# Fitting a minibinder to an NYN domain

A surface that mixes oily and charged side chains sets a binder two tasks: cover the nonpolar patches, and leave the polar groups with partners or access to water. This site, on an NYN domain-containing protein from Candidatus Pacearchaeota, is such a surface. All structures and binding effects described here come from prediction rather than experiment.

Target sequence: MNKKEKIYKEEKYNNNVIYPGDLSGLPDVFSNILVFIDNPYLIRIKKHLFDKKLKYNLKNFVEYLAKKNKLVVDKIFLYDAPPFQGEYDSEENKRKKLYDKFIARFKKEVIIVKEGRTQRLKVDNVFIYHQKAVDVNLGIDLASVPFEFNHIKTIVLISGDSDFVPVVEKLKKQEIKTILWTYFNRDRKSPFSKSNELIKSVDKYVKLTKEDFEEARE

Starting binder, 70 residues: QKIWTPAEVEAEMDRKLEEVRRAFEDPASTQADRVRALSRLRDFAHEIALQSSQDPSGAFSRRVLRFLGQ

A model of the two together, with the target as the first chain:
């Protein structure tokens, strides 16, 4: 929470100063939004665009894009699953420790984290990893917006998954606008091919760019 | 811990989705009733997620998401 914003509100309401015209002449208040982040998706975009590690602050990234689009962030929900926890000096354990550091930072920044689970399978003597319940957590929370946040009329979804189309369309019928922040490129073989169904289901979309991440670089 | 057969998963999924449907359609339902029904569905989804043989293709998750749009 920004202390300057809090102080401004208290001073504006707490003194006997009349603001004729100041309130009537100000632009309309920016729309208050909830942001719902499919974090595995966002991580894949980051890896694709920056081949090597980009160090950036996720909250600053969201706030920058929101401000650029005249939106005020109310809450940020982040959906992920912890990596499979292996033995204490394994690569799996190292990934889990790194994940835990990011999650702890997100929570300090007042990001609401919802976790699924990571399953490890052994196929042909190679471990493969599947994330479970991440999209269901996100979808259920989207469906809950009209009931849990009845003052919210606009939400932001960071995703490329057309499986969210039904819930997005339901929100639209309930007069809740969805703004999609998504990434795609022109390579039809890319895992980042354009999700036309998802894009068509939302009220507005913003294509994420490399420059957007650079603005939040640490 | 219960180990679910595919038939049991399907039956329980039907029950959980019906609970959600009733919570949303019944005029007597409160907002708390709706949240509770969704929470129970979430809990079931997490339990099944740990038993990979129950959703090898992601069909369970897609069914839930499709239902939430109805």
């Amino acid at each position: 929470m920004n202390k300057k914003e809090k102080i401004y509100k208290e001073e504006k309401y707490n003194n006997n100063v009349i603001y004729p015209g100041d309130l009537s002449g100000l632009p309309d208040v920016f729309s208050n939004i909830l942001v719902f982040i499919d974090n595995p998706y966002l991580i894949r975009i980051k890896k694709h665009l920056f081949d090597k590690k980009l160090k950036y602050n996720l909250k600053n990234f969201v706030e920058y894009l929101a401000k650029k689009n005249k939106l005020v962030v109310d809450k940020i929900f982040l959906y992920d699953a912890p990596p499979f926890q292996g033995e204490y000096d394994s690569e799996e354990n190292k990934r889990k420790k790194l994940y835990d550091k990011f999650i702890a930072r997100f929570k300090k920044e007042v990001i609401i984290v919802k976790e699924g689970r990571t399953q490890r399978l052994k196929v042909d003597n190679v471990f493969i990893y599947h994330q479970k319940a991440v999209d269901v957590n996100l979808g259920i929370d989207l469906a809950s917006v009209p009931f849990e946040f009845n003052h919210i009329k606009t939400i932001v979804l960071i995703s490329g998954d057309s499986d969210f189309v039904p819930v997005v369309e339901k929100l639209k019928k309930q007069e809740i606008k969805t703004i999609l922040w998504t990434y795609f490129n022109r390579d039809r073989k890319s895992p980042f091919s354009k999700s036309n169904e998802l894009i068509k289901s939302v009220d507005k979309y913003v294509k994420l760019t490399k420059e957007d991440f650079e603005e939040a670089r640490e | 811990q219960k180990i679910w057969t595919p038939a049991e998963v399907e039956a329980e999924m039907d029950r959980k989705l019906e609970e959600v449907r009733r919570a949303f359609e019944d005029p007597a339902s409160t907002q708390a009733d709706r949240v509770r029904a969704l929470s129970r569905l979430r809990d079931f989804a997490h339990e099944i997620a740990l038993q990979s043989s129950q959703d090898p293709s992601g069909a369970f998750s897609r069914r839930v998401l499709r239902f939430l749009g109805q």

Each variant is built on, and compared with, the best design so far. Mutated residues belong to the binder, and the residues they contact belong to the target.

## Histidine 46 to asparagine

His46, in the binder's second helix, rests against Ala133 and hydrogen-bonds to Asn137. Asparagine is predicted to be beneficial and is carried forward.

Asn46 keeps the hydrogen bond but leaves Ala133. The binder's Val35 gains contact with Phe147, and its Leu38 with Ala143 and Ser144, although its Gln31 loses a backbone hydrogen bond with Phe147. A smaller polar group may let the helix settle closer.

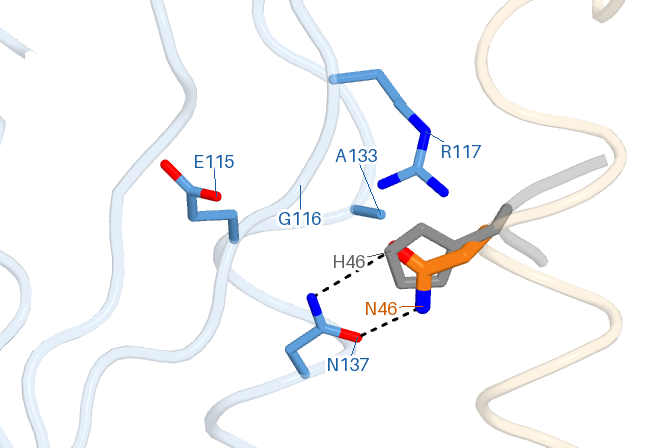
Histidine 46 to asparagine near Ala133 and Asn137, with the old side chain gray, the new one orange and target residues blue. Each close-up shows one of several predicted models, with close polar atoms joined by dashes; the discussion ignores those that don't recur across predictions.

## Serine 52 to threonine

Ser52, in a binder loop, only grazes Gln119. The predicted effect of threonine is neutral, so serine stays. Thr52 is just as peripheral, and its extra methyl group apparently finds little to do.

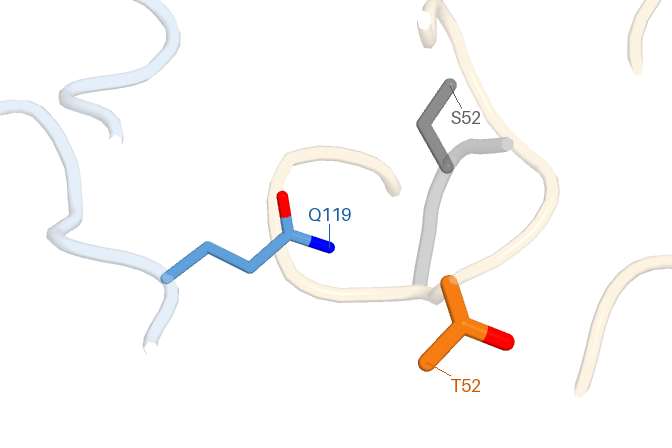
Serine 52 to threonine beside Gln119, with the old binder overlaid on the new pose.

## Arginine 34 to valine

Arg34, in the second helix, lies against Phe147. Valine is predicted to be beneficial and joins the design.

Val34 holds the same contact, while the binder's Gln31 gains a hydrogen bond to Asn150. A compact side chain seems sufficient to cover the ring, with no need for a long, charged one.

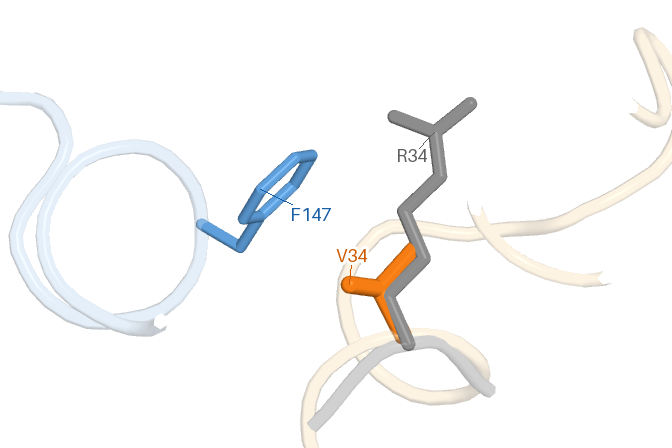
Arginine 34 to valine beside Phe147.

## Leucine 65 to phenylalanine

Leu65, in the third helix, nestles among Asp135, Asp163 and Phe164. Phenylalanine is predicted to be strongly deleterious.

The ring also reaches Val136, Gly139 and Val167, but the binder's Leu68 loses Gly139. Despite touching more, it may fit the space poorly and displace its neighbor.

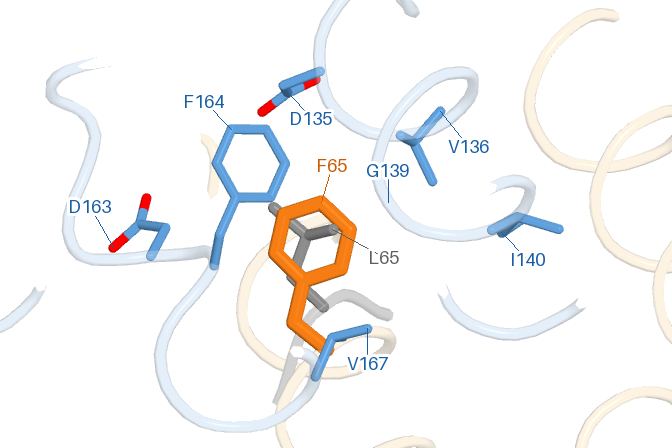
Leucine 65 to phenylalanine among Asp135, Gly139, Asp163 and Phe164.

## Serine 52 to leucine

In the best design so far, Ser52 touches Gln119 and makes a backbone hydrogen bond with it. The prediction for leucine is strongly deleterious. The variant has no reliably modelled binding position, so contacts cannot explain why.

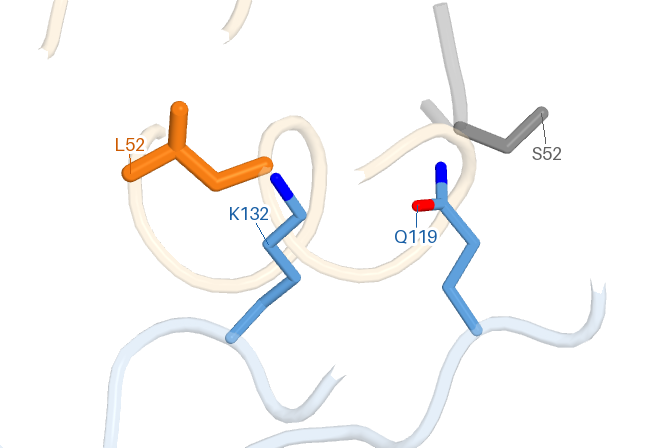
Serine 52 to leucine near Gln119 and Lys132, with the variant overlaid on the earlier pose.

## Valine 34 to threonine

Val34 covers part of Phe147. Threonine is predicted to be neutral, and valine remains.

Thr34 keeps the contact, and the binder's Phe24 picks up Lys170. The two side chains have similar shapes, which may matter more here than polarity.

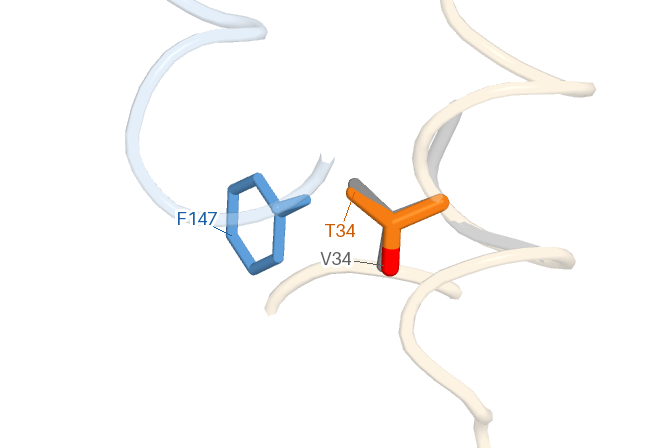
Valine 34 to threonine beside Phe147.

## Alanine 28 to glycine, serine 52 to leucine and serine 57 to phenylalanine

Ala28, in a loop, and Ser57, in the third helix, have no consistent target partners, while Ser52 meets Gln119. The combination is predicted to be beneficial, and all three mutations are kept.

Gly28 stays clear of the target, Phe57 lies against Lys132 and Ala133, and Leu52 makes backbone hydrogen bonds with Gln119 and Lys132. The binder's Ala49 and Leu50 gain similar bonds with Lys132 and Gln119, respectively, as its Asp55 loses one with Lys132.

The loop appears to pair more fully with the target's strands. No single mutation can take the credit, but leucine 52, unfavorable alone, evidently depends on its context.

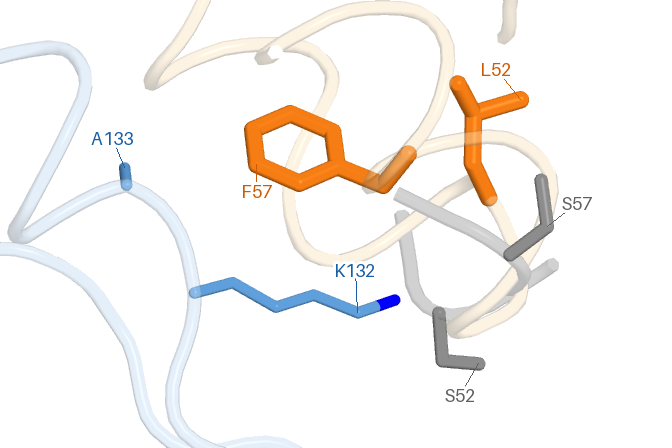
Serine 52 to leucine and serine 57 to phenylalanine near Lys132 and Ala133, with the old binder overlaid on the new pose.

## Asparagine 46 to glutamine, leucine 50 to methionine and valine 64 to phenylalanine

Asn46 touches Arg117 and bonds to Asn137, Leu50 meets Arg117 and Gln119, and Val64 sits on Ile140. Together, the mutations are predicted to be strongly deleterious.

Gln46 loses Arg117, and Met50 loses Gln119, including a backbone hydrogen bond. Phe64 adds Val136, but the binder's Leu41 leaves Ile140. These longer or bulkier side chains may collectively unseat the helices.

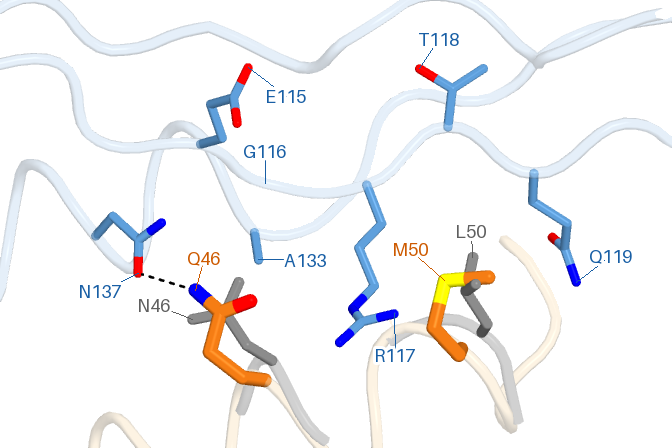
Asparagine 46 to glutamine and leucine 50 to methionine near Arg117, Gln119 and Asn137.

## Glutamine 31 to leucine

Gln31, early in the second helix, touches Phe147 and hydrogen-bonds to Asn150. Leucine brings a strongly deleterious predicted effect.

The binder docks differently, with Leu31 against Ala143, Pro146, Phe147, Lys170 and Leu171. Leucine cannot supply the side-chain hydrogen bond, which may help hold the original orientation.

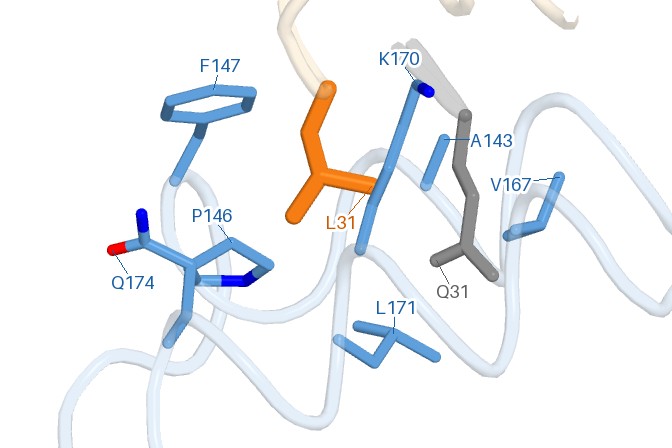
Glutamine 31 to leucine near Pro146, Phe147 and Leu171, with the old binder overlaid on the new pose.

## Glutamine 54 to aspartate

Gln54, at the start of the third helix, touches and hydrogen-bonds to His130. Aspartate is predicted to be neutral and is not adopted. It preserves both interactions, suggesting that either polar group serves.

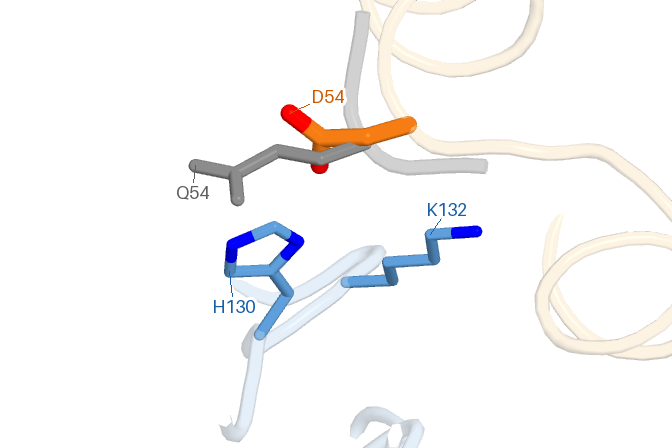
Glutamine 54 to aspartate near His130 and Lys132.

## Glutamine 31 to arginine, leucine 41 to alanine and glycine 69 to histidine

Gln31 meets Phe147 and Asn150, Leu41 covers Ile140, and Gly69, near the binder's end, skims Pro166, Val167 and Lys170. This set is predicted to be strongly deleterious.

Arg31 hydrogen-bonds to the Pro146 backbone in place of Asn150, and His69 bonds to Glu169. Ala41 hardly reaches Ile140, and the binder's Asn46 and Ala49 lose Arg117. The new polar contacts may not repay the lost packing, though the individual effects are unresolved.

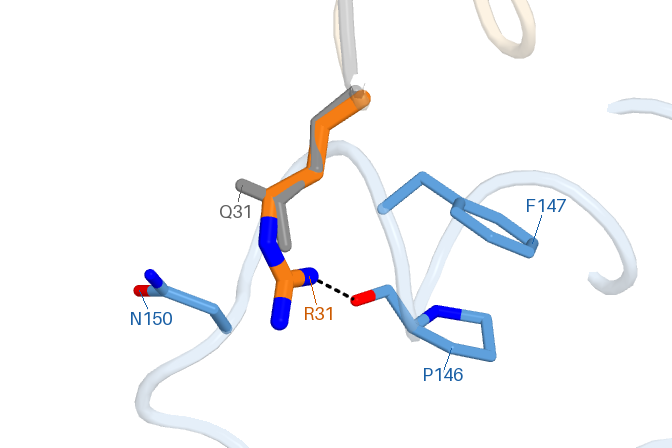
Glutamine 31 to arginine near Pro146, Phe147 and Asn150.

## Alanine 45 to glutamate

Ala45, in the second helix, lightly brushes Val136. For glutamate, the predicted result is strongly deleterious.

The binder shifts to another pose, where Glu45 meets Pro20, Leu23 and Ser24. The original position probably offers neither room nor a partner for a carboxylate.

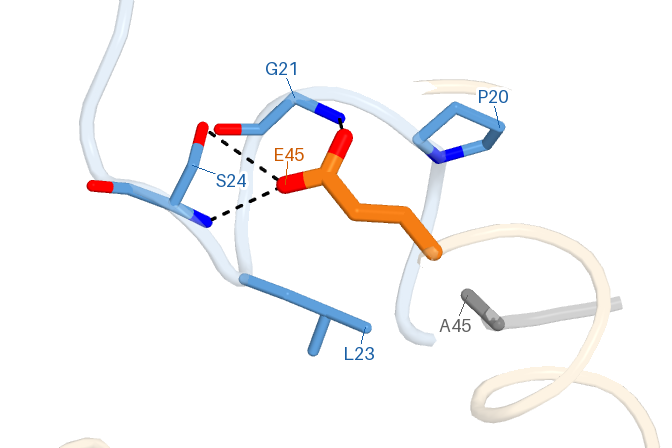
Alanine 45 to glutamate near Pro20, Leu23 and Ser24, with the old binder overlaid on the new pose.

## Leucine 50 to glycine, leucine 52 to histidine and leucine 65 to isoleucine

Leu50 lies on Arg117 and Gln119, Leu52 makes backbone bonds with Gln119 and Lys132, and Leu65 contacts Asp135, Gly139, Asp163 and Phe164. The trio is predicted to be deleterious.

Gly50 and His52 retain only glancing contacts, and Ile65 loses Gly139 and Asp163. Loosening in both regions probably contributes.

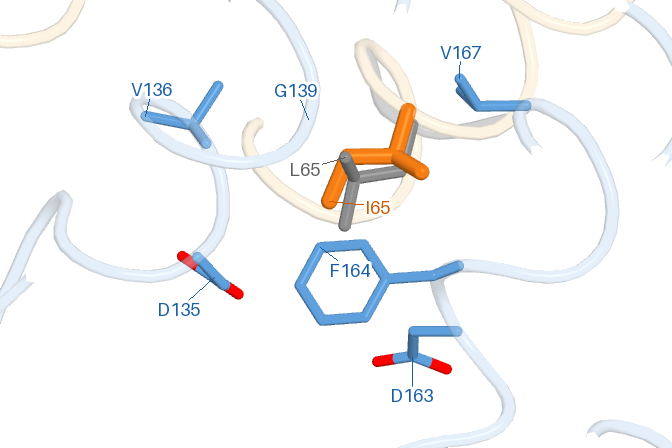
Leucine 65 to isoleucine near Asp135, Gly139, Asp163 and Phe164.

## Leucine 68 to tyrosine

Leu68, in the third helix, fits among Gly139, Ile140, Ala143 and Val167. Tyrosine is predicted to be strongly deleterious.

The pose changes, leaving Tyr68 just brushing Tyr19. The nonpolar hollow is probably too tight for a ring bearing a hydroxyl.

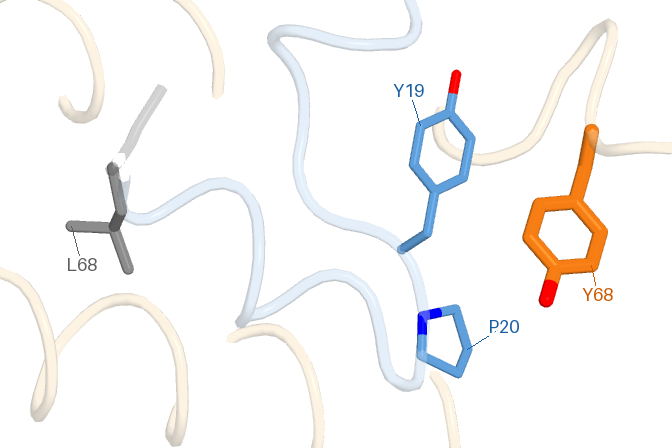
Leucine 68 to tyrosine near Tyr19 and Pro20, with the old binder overlaid on the new pose.

## Arginine 66 to phenylalanine

Arg66, in the third helix, makes only faint contact with Pro166. Phenylalanine has a strongly deleterious predicted effect. No dependable pose emerges, and the slight original contact does not explain the loss.

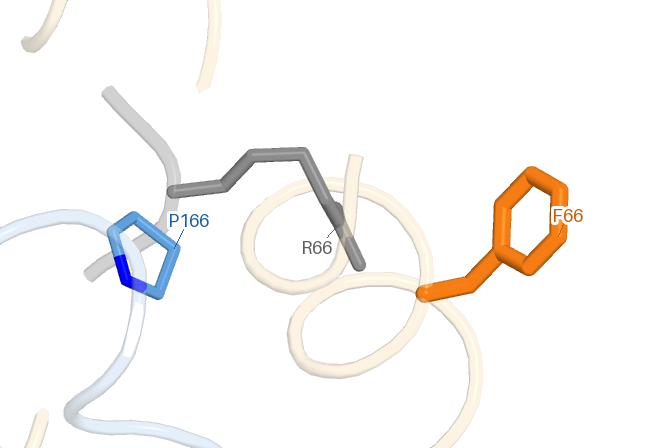
Arginine 66 to phenylalanine near Pro166, with the variant overlaid on the earlier pose.

## Alanine 49 to serine, leucine 52 to histidine and phenylalanine 57 to asparagine

All three residues meet Lys132, with Ala49 also touching Arg117, Leu52 bonding to Gln119 and Phe57 covering Ala133. The combined change is predicted to be strongly deleterious.

Ser49 and His52 lose their backbone hydrogen bonds, Asn57 has no lasting contact, and the binder's Gln54 leaves His130. Its Asp55 regains a bond with Lys132, but the polar replacements together seem to loosen the loop's hold.

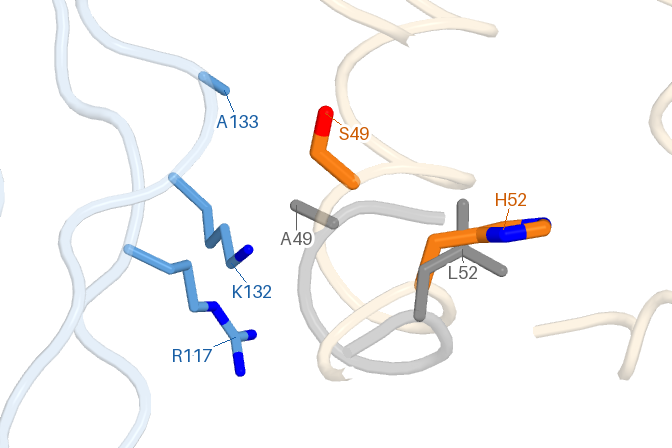
Alanine 49 to serine and leucine 52 to histidine near Arg117, Lys132 and Ala133.

## Arginine 66 to leucine

Arg66 sits at the fringe of Pro166. Leucine is predicted to be neutral, so arginine stays.

Leu66 rests more fully on the proline without an evident benefit. The positive charge thus seems dispensable, and phenylalanine's penalty may reflect its shape.

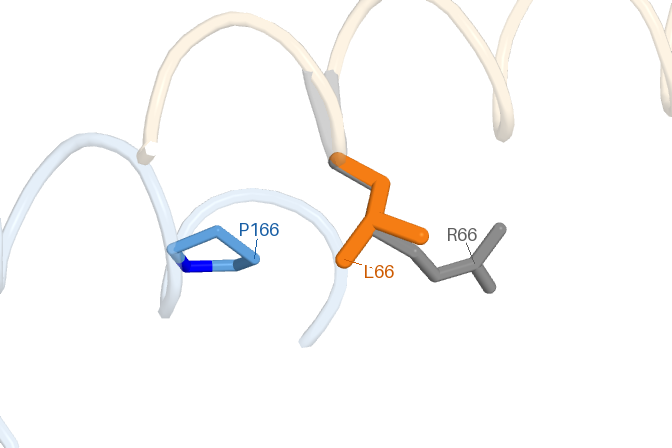
Arginine 66 to leucine beside Pro166.

## What this target wants

The best design overall carries Gly28, Val34, Asn46, Leu52 and Phe57. Its predicted binding is much better than the starting binder's, and its interface is modelled with confidence.

Final binder: QKIWTPAEVEAEMDRKLEEVRRAFEDPGSTQADVVRALSRLRDFANEIALQLSQDPFGAFSRRVLRFLGQ

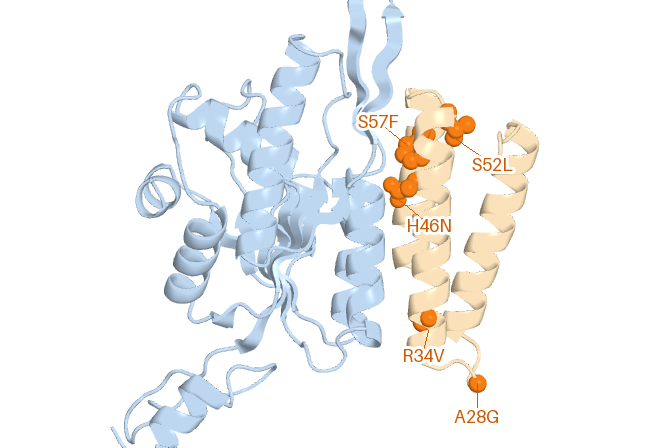
The final complex, with the target pale blue, the binder pale orange and side chains that differ from the start as orange spheres.

The predictions favor aliphatic side chains over the target's helices. The binder's Leu38, Leu41, Val64 and Leu68 surround the target's Ile140, and its Leu65 reaches Phe164. Around the target's Phe147, they favor a compact valine or threonine at binder position 34, alongside Phe24 and Val35.

Polar contacts flank this core: the binder's Gln31 pairs with Asn150, Arg42 with Asp141, Asn46 with Asn137, and glutamine or aspartate 54 with His130. Along the target's strands, the favored arrangement has the binder's Ala49, Leu50 and Leu52 making backbone hydrogen bonds with Gln119 and Lys132, supported by Phe57. Leucine 52 is favored only in combination.

The predictions argue against aromatic replacements at binder positions 65, 66 and 68, glutamate at 45, leucine at 31, and combinations that undo the loop's hydrogen bonds. Extra contacts count for little here unless the rest of the binder stays seated.